# Side-chain changes in a minibinder against a Shewanella protease

The site on this Shewanella protease posed a mixed chemical problem. Backbone groups, nonpolar patches and charged side chains lay close together, so a binder had to cover greasy surface while supplying partners for any polar groups it buried.

Target sequence: MIRVSQPLQFRPLLTHILLTSMLIFSHNTQGHSDMIEPVKCELTTTSQIGQLQFSVRNTGTNSWQFLSWNTPFDAWFSKFMTVTRGEATIEYQGALAKRGKPQSEDFIQLKPMQTLTIDLDLTQAYMLTSGKYQITISPILLETLPTNLPALSTIEKHPDKIQCNTHMLEIDYF

Starting binder sequence: QYGFEIVNDLTVEQVETYFQRALKRTYTVTDENGKTKKKSRKQFTEEQLKDYLALVKEKRRKGLIP

Co-folded model of the target and the binder:
């Protein structure tokens, strides 16, 4: 019966037996199709005013690489974040490097269970006064490493980019 | 390769300070056991830095930047 519970509310014994049976069967089917998100990133406020820590972690079994240009690992020769205060966008005032073709040394590898961390001093690229700021990192394009990969895991997601959650930074110069 | 340029105007002093900080960019690699090591990457070749610094100094000499 598609709508079992509502017409039989005045017969609680039959309803309880039916519900108990459905709960038992429901518990046996959980958990087999969940996919793992292998690469995560995070911004963390530090004790120094205007300084953040950026980290990226690979919790999966595959290796990845990404071009360091236009990422936190290239600070401050490219714009890789958006900084806002309320509705106002805070202008990027760092350098903007234009580079030719990337070389292998321009890529950073992210092996299984590794975390990469870099300190960012936003005062080197942004004019920040006291206040609350929203900070969003631009997506980082991920590439599978081209060597020694047997087969990609089928239980892990295969992302093509890293996206971080927006971070709230409070600056108080007094 | 097309070469190298920095499109934002900076003072010579800012360029010299900025490039000294950015000649090597250090980051931390932490393994699954919590052991850390520092890695460095070159953000530019030495020739790229020399070429850019020479360009900025020439612009300043011509009065095109402060």
């Amino acid at each position: 019966m598609i709508r079992v519970s509502q017409p039989l509310q005045f017969r609680p014994l039959l309803t309880h037996i039916l519900l108990t049976s459905m709960l038992i069967f429901s518990h046996n089917t959980q958990g087999h199709s969940d996919m793992i998100e292998p690469v995560k990133c995070e911004l963390t406020t530090t004790s120094q005013i205007g300084q953040l820590q950026f980290s990226v972690r690979n919790t999966g079994t595959n290796s990845w690489q990404f071009l360091s240009w236009n990422t936190p690992f290239d600070a401050w020769f490219s714009k890789f974040m958006t900084v806002t205060r309320g509705e106002a966008t805070i202008e990027y005032q760092g350098a903007l490097a234009k580079r030719g073709k990337p070389q292998s040394e321009d890529f950073i590898q992210l092996k299984p269970m590794q975390t990469l961390t870099i300190d960012l001093d936003l005062t080197q690229a942004y004019m920040l006064t006291s206040g609350k700021y929203q900070i969003t990192i631009s997506p980082i394009l991920l590439e599978t490493l081209p060597t020694n990969l047997p087969a990609l895991s089928t239980i892990e997601k295969h992302p093509d980019k890293i996206q971080c959650n927006t971070h709230m930074l409070e600056i108080d110069y007094f | 390769q097309y070469g190298f340029e920095i499109v934002n105007d900076l003072t010579v002093e800012q360029v010299e300070t900025y490039f000294q900080r950015a000649l090597k960019r250090t980051y931390t690699v932490t393994d699954e056991n919590g052991k850390t090591k520092k890695k460095s990457r070159k953000q530019f070749t030495e020739e790229q830095l020399k070429d850019y610094l020479a360009l900025v100094k020439e612009k300043r000499r011509k009065g095109l930047i402060p």

All structures and binding changes were computed by a model that assessed predicted interfaces, and none was measured. Each variant was compared with the parent, the best design at that point. Residues numbered up to 66 below belong to the binder, and all higher numbers to the target.

## E to L at position 5 and F to L at position 44

The binder's E5 formed a backbone hydrogen bond and a salt bridge with target K98, while F44 lay against F77, A97 and R99. Benchmarked against the parent, the variant ranked about equally for predicted binding and was not kept. The binder shifted, bringing L5 against Q93 and the stretch from Q124 to M127, while L44 retained only F77. The new contacts may have offset those lost.

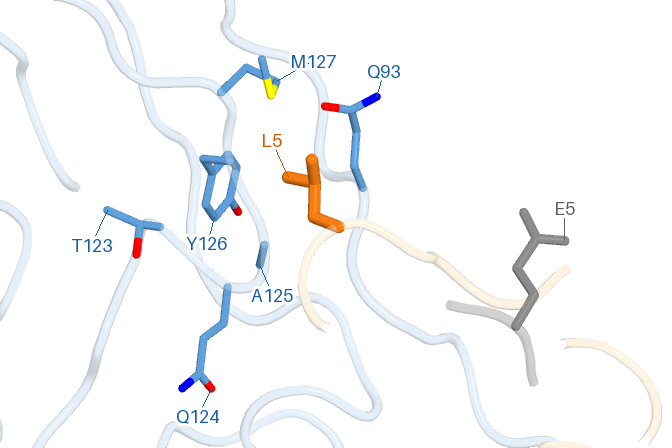
E to L at position 5 near target Q93 and T123 to M127, with the old binder overlaid on the new pose, the old side chain gray, the new orange and target residues blue. These views use one predicted model apiece and draw its polar contacts as dashes; the text goes by what most predictions agree on, which may be fewer bonds.

## T to S at position 11 and E to A at position 32

The binder's T11 had no persistent target contact, and E32 rested on target M113. The variant was predicted to bind better and became the parent. S11 remained off the interface, A32 still met M113, and binder F4 gained contact with R99, although Q43 lost several interactions. These contacts did not clearly explain the gain.

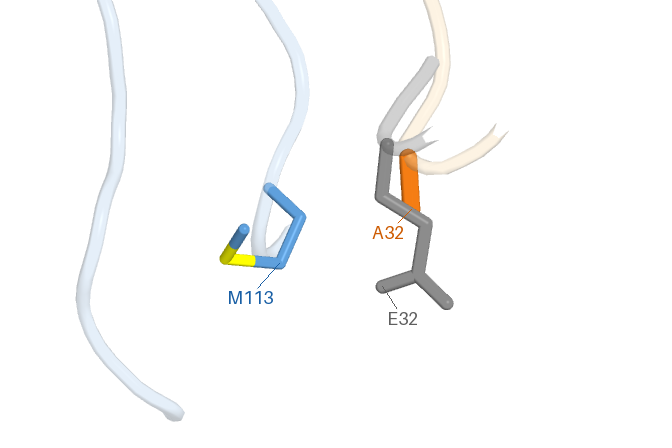
E to A at position 32, beside target M113.

## V to L at position 7 and N to E at position 8

Binder V7 paired backbones with target L96, and N8 hydrogen-bonded to the backbone of G94 and L96. With these mutations, the binder was expected to bind less strongly. It moved, and neither new residue held a lasting contact. Glutamate cannot donate hydrogen bonds as an amide does, which may have loosened this segment.

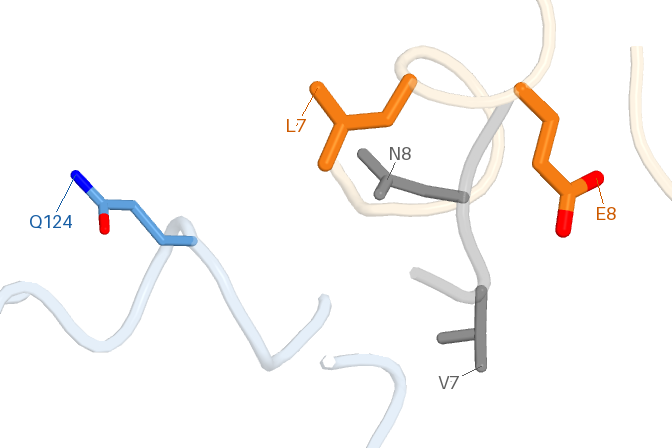
V to L at position 7 and N to E at position 8, with target Q124 and the old binder overlaid on the new pose.

## E to M at position 5 and N to A at position 8

Binder E5 bonded to the backbone of target K98, and N8 to that of G94 and L96. This variant ranked below the parent for predicted binding. The binder again moved, leaving M5 and A8 disengaged and parting I6 from F77 and A97. Loss of the N8 amide was a plausible cause, though it was not tested alone.

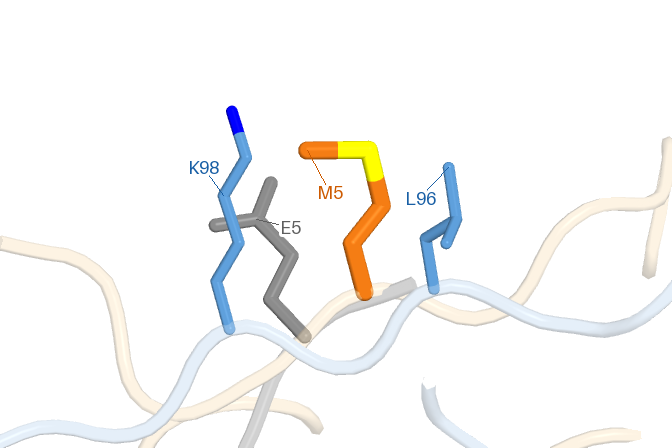
E to M at position 5, with target L96 and K98.

## T to H at position 30 and Q to M at position 43

Binder T30 paired backbones with target T115, while Q43 only grazed a largely polar patch including D74, R99 and D106. The variant bound worse in the model. H30 preserved the pairing and leaned against T115, and M43 reached F77. The added contacts did not explain the decline, though methionine may have suited the polar surroundings poorly.

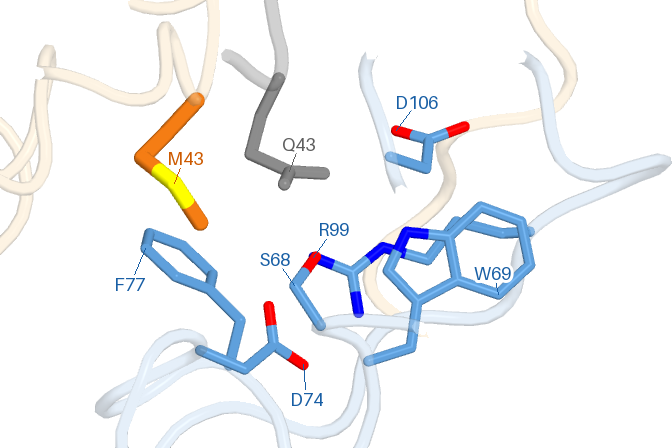
Q to M at position 43, among target D74, F77, R99 and D106.

## R to K at position 21 and A to V at position 32

Binder R21 lay against target Q124, and A32 against M113. So mutated, the binder was predicted to bind about as strongly, and the parent was retained. K21 and V32 kept the same partners, suggesting that neither contact required a precise shape.

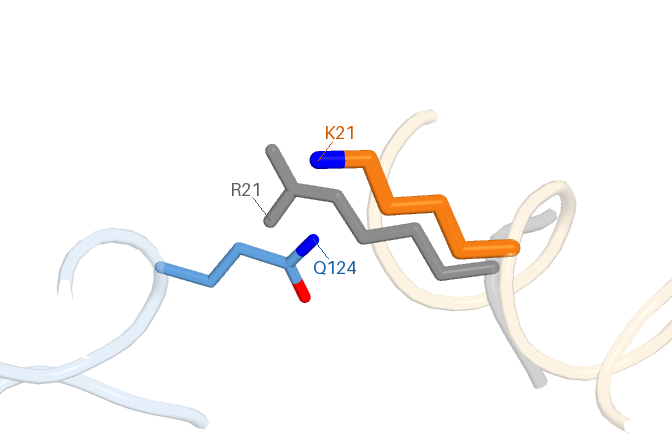
R to K at position 21, beside target Q124.

## E to Y at position 5 and T to I at position 28

Binder E5 and T28 formed backbone hydrogen bonds with target K98 and T117, respectively. Against the parent, the variant ranked lower for computed binding. Both bonds survived and Y5 lay along K98, but neighbouring binder F4 lost F77, A97 and R99. That indirect loss may have outweighed the added tyrosine contact.

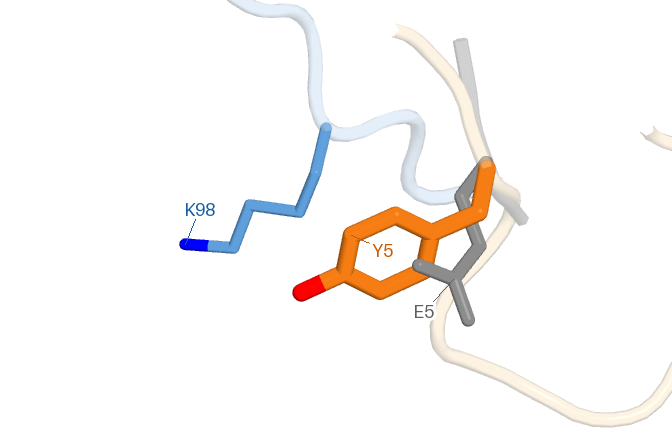
E to Y at position 5, beside target K98.

## I to W at position 6 and R to T at position 21

Binder I6 nestled against target F77, A95 and A97, and R21 touched Q124. The variant was predicted to bind worse. W6 retained only A95, and T21 made no lasting contact. The strand also slipped register, with binder G3 pairing with K98 and E5 with L96, suggesting that the indole was too bulky for the original arrangement.

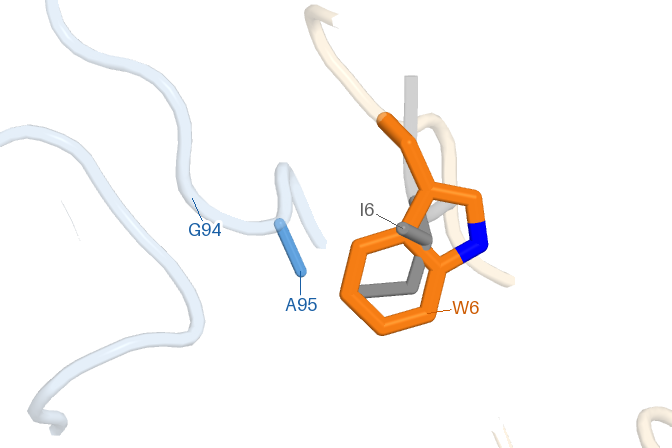
I to W at position 6 near target G94 and A95, with the old binder overlaid on the new pose.

## R to M at position 21 and A to E at position 32

The binder's R21 and A32 contacted target Q124 and M113. With these changes, it was expected to bind about as strongly, so the parent stood. M21 and E32 maintained both contacts. Position 21 apparently needed no charge, and the return of glutamate at no net cost cast doubt on A32 as the source of the earlier gain.

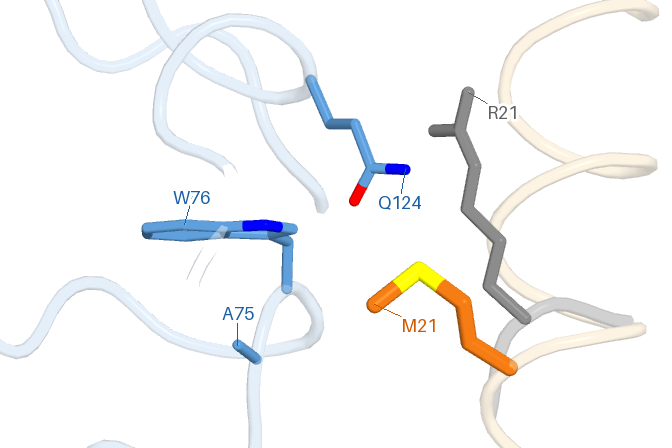
R to M at position 21, with target A75, W76 and Q124.

## Y to I at position 18 and T to L at position 45

Binder Y18 covered target W76, F77, G94 and A95 and hydrogen-bonded to the backbone of Q124, whereas T45 had no regular partner. The variant ranked above the parent for predicted binding and replaced it. I18 kept F77, G94 and A95, L45 brushed F77, and binder R25 gained contacts with A75 and Q124. Aliphatic groups may have fitted better around F77, but the two contributions were not separated.

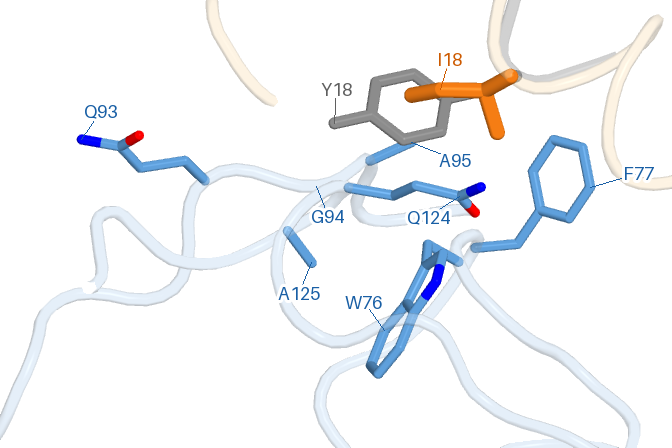
Y to I at position 18, among target W76, F77, G94, A95 and Q124.

## Y to R at position 2 and Y to F at position 27

Binder Y2 had no consistent contact, and Y27 lay against target F73 and I118. The variant bound about as well in the model and was not adopted. R2 stayed free and F27 kept both partners, implying that the ring mattered more than its hydroxyl.

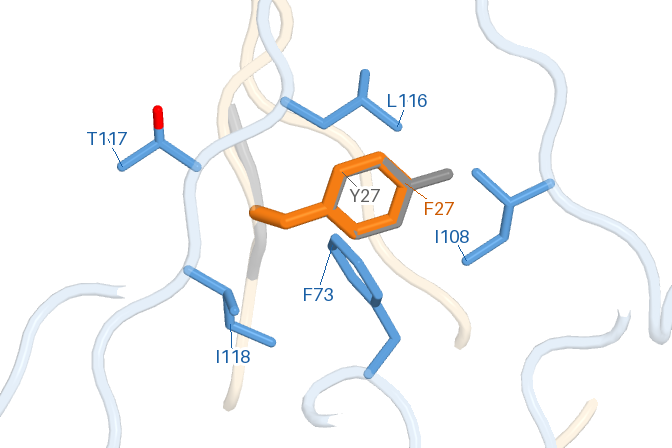
Y to F at position 27, with target F73, I108 and I118.

## R to Q at position 41 and F to K at position 44

Binder R41 hydrogen-bonded to target S68 and the backbone of F73, while F44 now rested against D106. Carrying these mutations, the binder was predicted to bind more strongly, and it became the parent. Q41 kept the S68 bond, and K44 formed a salt bridge with D106. An amine probably suited that carboxylate better than a phenyl ring had, though both mutations could have contributed.

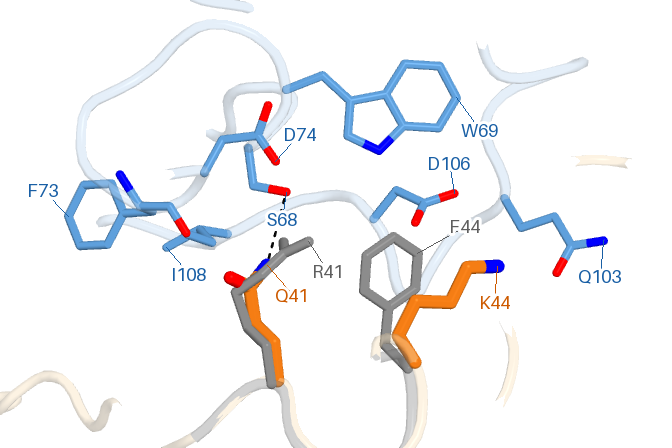
R to Q at position 41 and F to K at position 44, with target S68, F73, D74 and D106.

## L to Y at position 10 and I to M at position 18

Binder L10 touched target A95, and I18 touched both F77 and A95. The variant fell below the parent in predicted binding. Y10 exchanged A95 for G94 and a hydrogen bond to the Q93 backbone, while M18 kept its partners. Binder G3 lost its bond to G100 and L45 left F77, so the larger ring may have disturbed the wider fit.

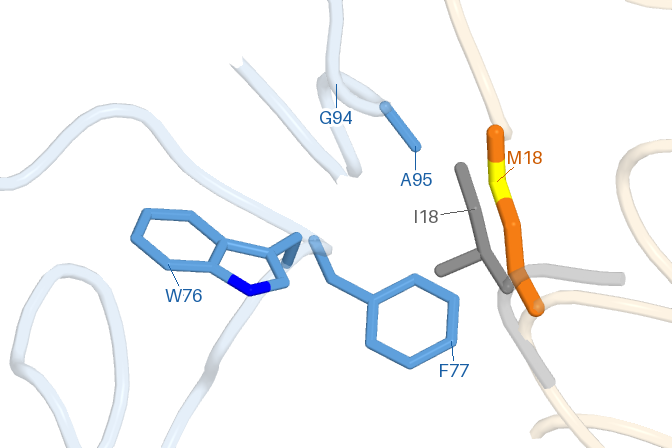
I to M at position 18, with target W76, F77, G94 and A95.

## F to Y at position 4 and F to Y at position 19

Both binder phenylalanines contacted target F77, and F4 also met A97 and R99. The variant was computed to bind worse. Y4 lost F77, Y19 retained it, and binder Q48 lost a hydrogen bond to R99. Neither hydroxyl found a target partner, a likely cost beside this nonpolar patch.

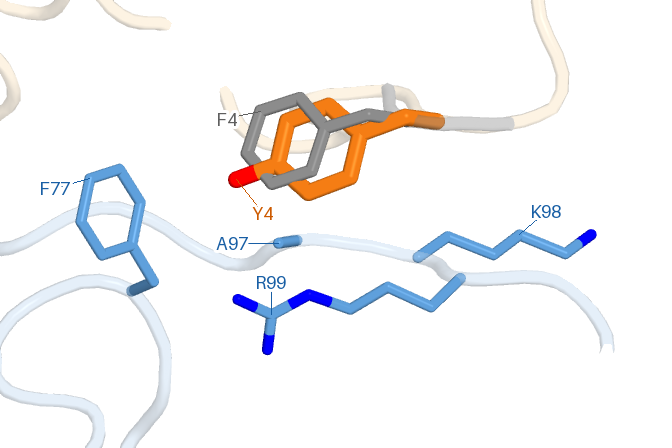
F to Y at position 4, with target F77, A97, K98 and R99.

## Q to R at position 41 and A to E at position 54

Binder Q41 hydrogen-bonded to target S68, and A54 lay off the interface. With these mutations, predicted binding was about as strong, and the parent was kept. E54 made no lasting contact. R41 added a bond to the F73 backbone and a salt bridge with D74, perhaps offset by repulsion from nearby R99. The tie pointed to K44 as the likelier source of the earlier gain.

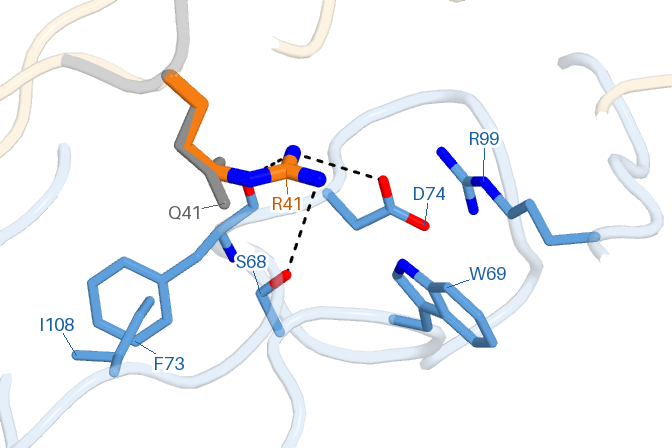
Q to R at position 41, with target S68, F73, D74 and R99.

## L to F at position 10 and F to Y at position 19

Binder L10 lay against target A95, and F19 against F77. Compared with the parent, the variant ranked lower for predicted binding. F10 spread over G94 and A95, while Y19 lost steady contact with the target. An aromatic ring at position 10 and tyrosine at 19 had each accompanied an earlier decline, so either could have been responsible.

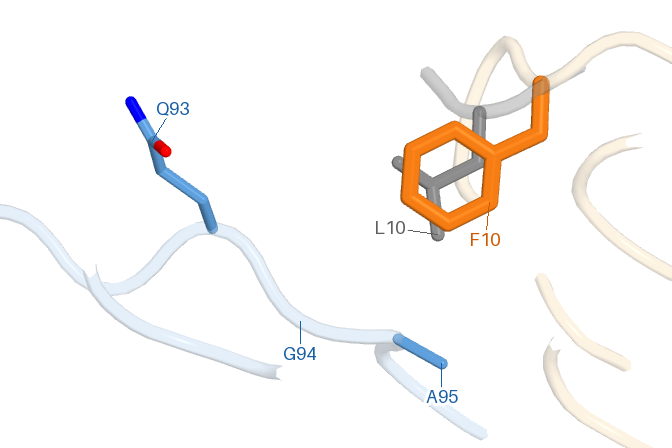
L to F at position 10, with target Q93, G94 and A95.

## N to I at position 8 and Q to E at position 41

Binder N8 hydrogen-bonded to the target backbone at G94 and L96, and Q41 to S68. The variant was predicted to bind worse. I8 still touched A95 and L96 but made neither bond, and E41 only skimmed S68 and I108. Both lost amides probably mattered, and a carboxylate at position 41 may also have been unwelcome near D74.

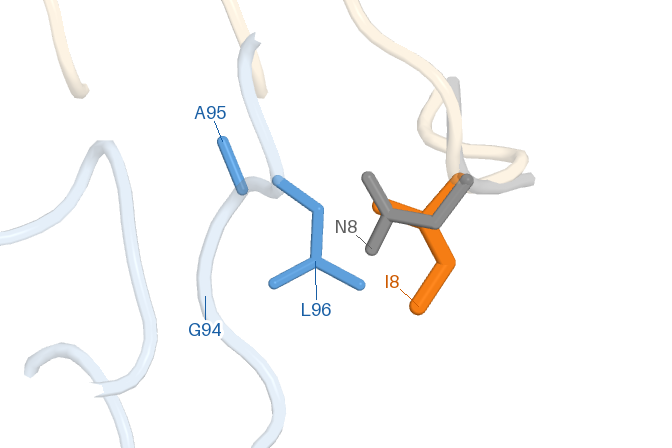
N to I at position 8, with target G94, A95 and L96.

## N to L at position 8 and D to V at position 31

Binder N8 bonded to target G94 and L96 and touched A95, whereas D31 made only glancing contact with M113 and Q114. Mutated in this way, the binder was expected to bind far less strongly. L8 retained only nonpolar contact with L96, and V31 remained marginal. Leucine resembles asparagine in size, which suggested that the missing hydrogen bonds were costly, although an effect of V31 could not be excluded.

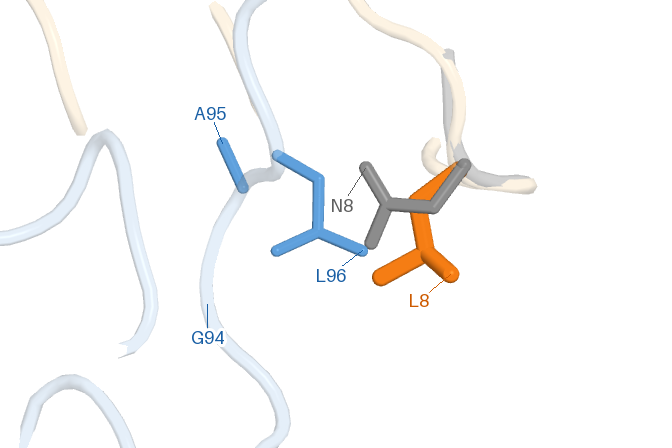
N to L at position 8, with target G94, A95 and L96.

## E to D at position 5 and R to N at position 21

Binder E5 paired backbones with target K98, and R21 touched Q124. The variant ranked level with the parent for predicted binding and was not kept. D5 and N21 preserved both interactions, suggesting that neither required the longer side chain.

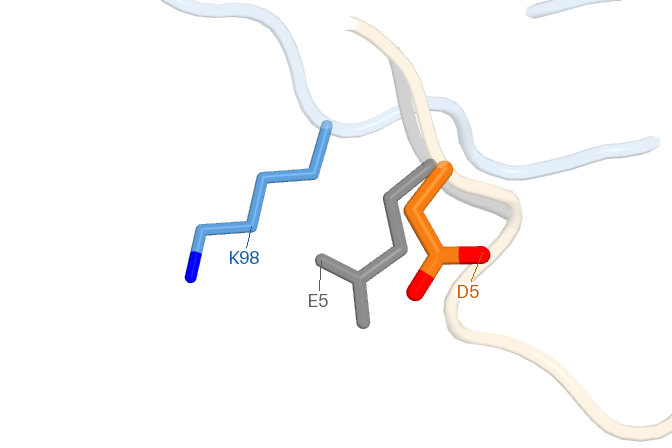
E to D at position 5, beside target K98.

## The final design and what the target favored

The best design carried T to S at position 11, Y to I at 18, E to A at 32, R to Q at 41, F to K at 44 and T to L at 45. Its predicted binding was far better than that of the starting binder, and its interface was modelled with confidence.

Final binder sequence: QYGFEIVNDLSVEQVETIFQRALKRTYTVTDANGKTKKKSQKQKLEEQLKDYLALVKEKRRKGLIP

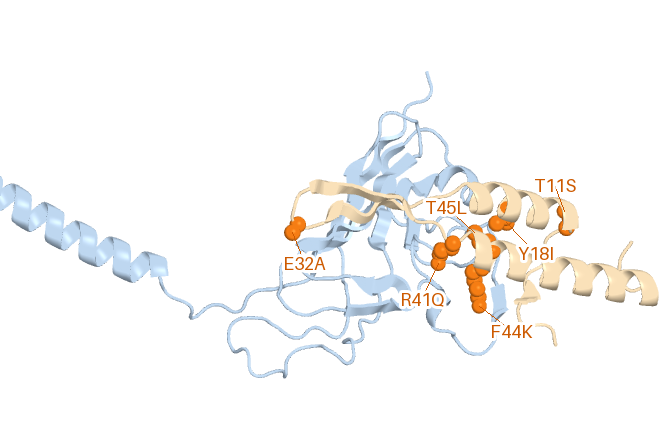
The final complex, with the target pale blue, the binder pale orange and side chains that differ from the start as orange spheres.

The predictions favored backbone pairing along two stretches: binder G3, E5 and V7 with target G100, K98 and L96, and binder T28 and T30 with T117 and T115. Asparagine was preferred at position 8, where it bonded to G94 and L96. Every variant replacing it fared worse, though each carried a second mutation.

Around target F77, A95 and A97, the model favored phenylalanine at binder positions 4 and 19 and aliphatic side chains at 6, 10, 18 and 45. An aromatic ring at position 27 suited F73 and I118, and R25 bonded to the target backbone nearby, although it was never varied. The polar patch appeared to favor lysine at 44 opposite D106 and a hydrogen-bond donor, glutamine or arginine, at 41 beside S68. Positions 21 and 32 accepted varied chemistry.

On these paired comparisons, the predictions argued against removing the amide at position 8, placing large rings at 6 or 10, adding hydroxyls at 4 or 19, and introducing an acid at 41.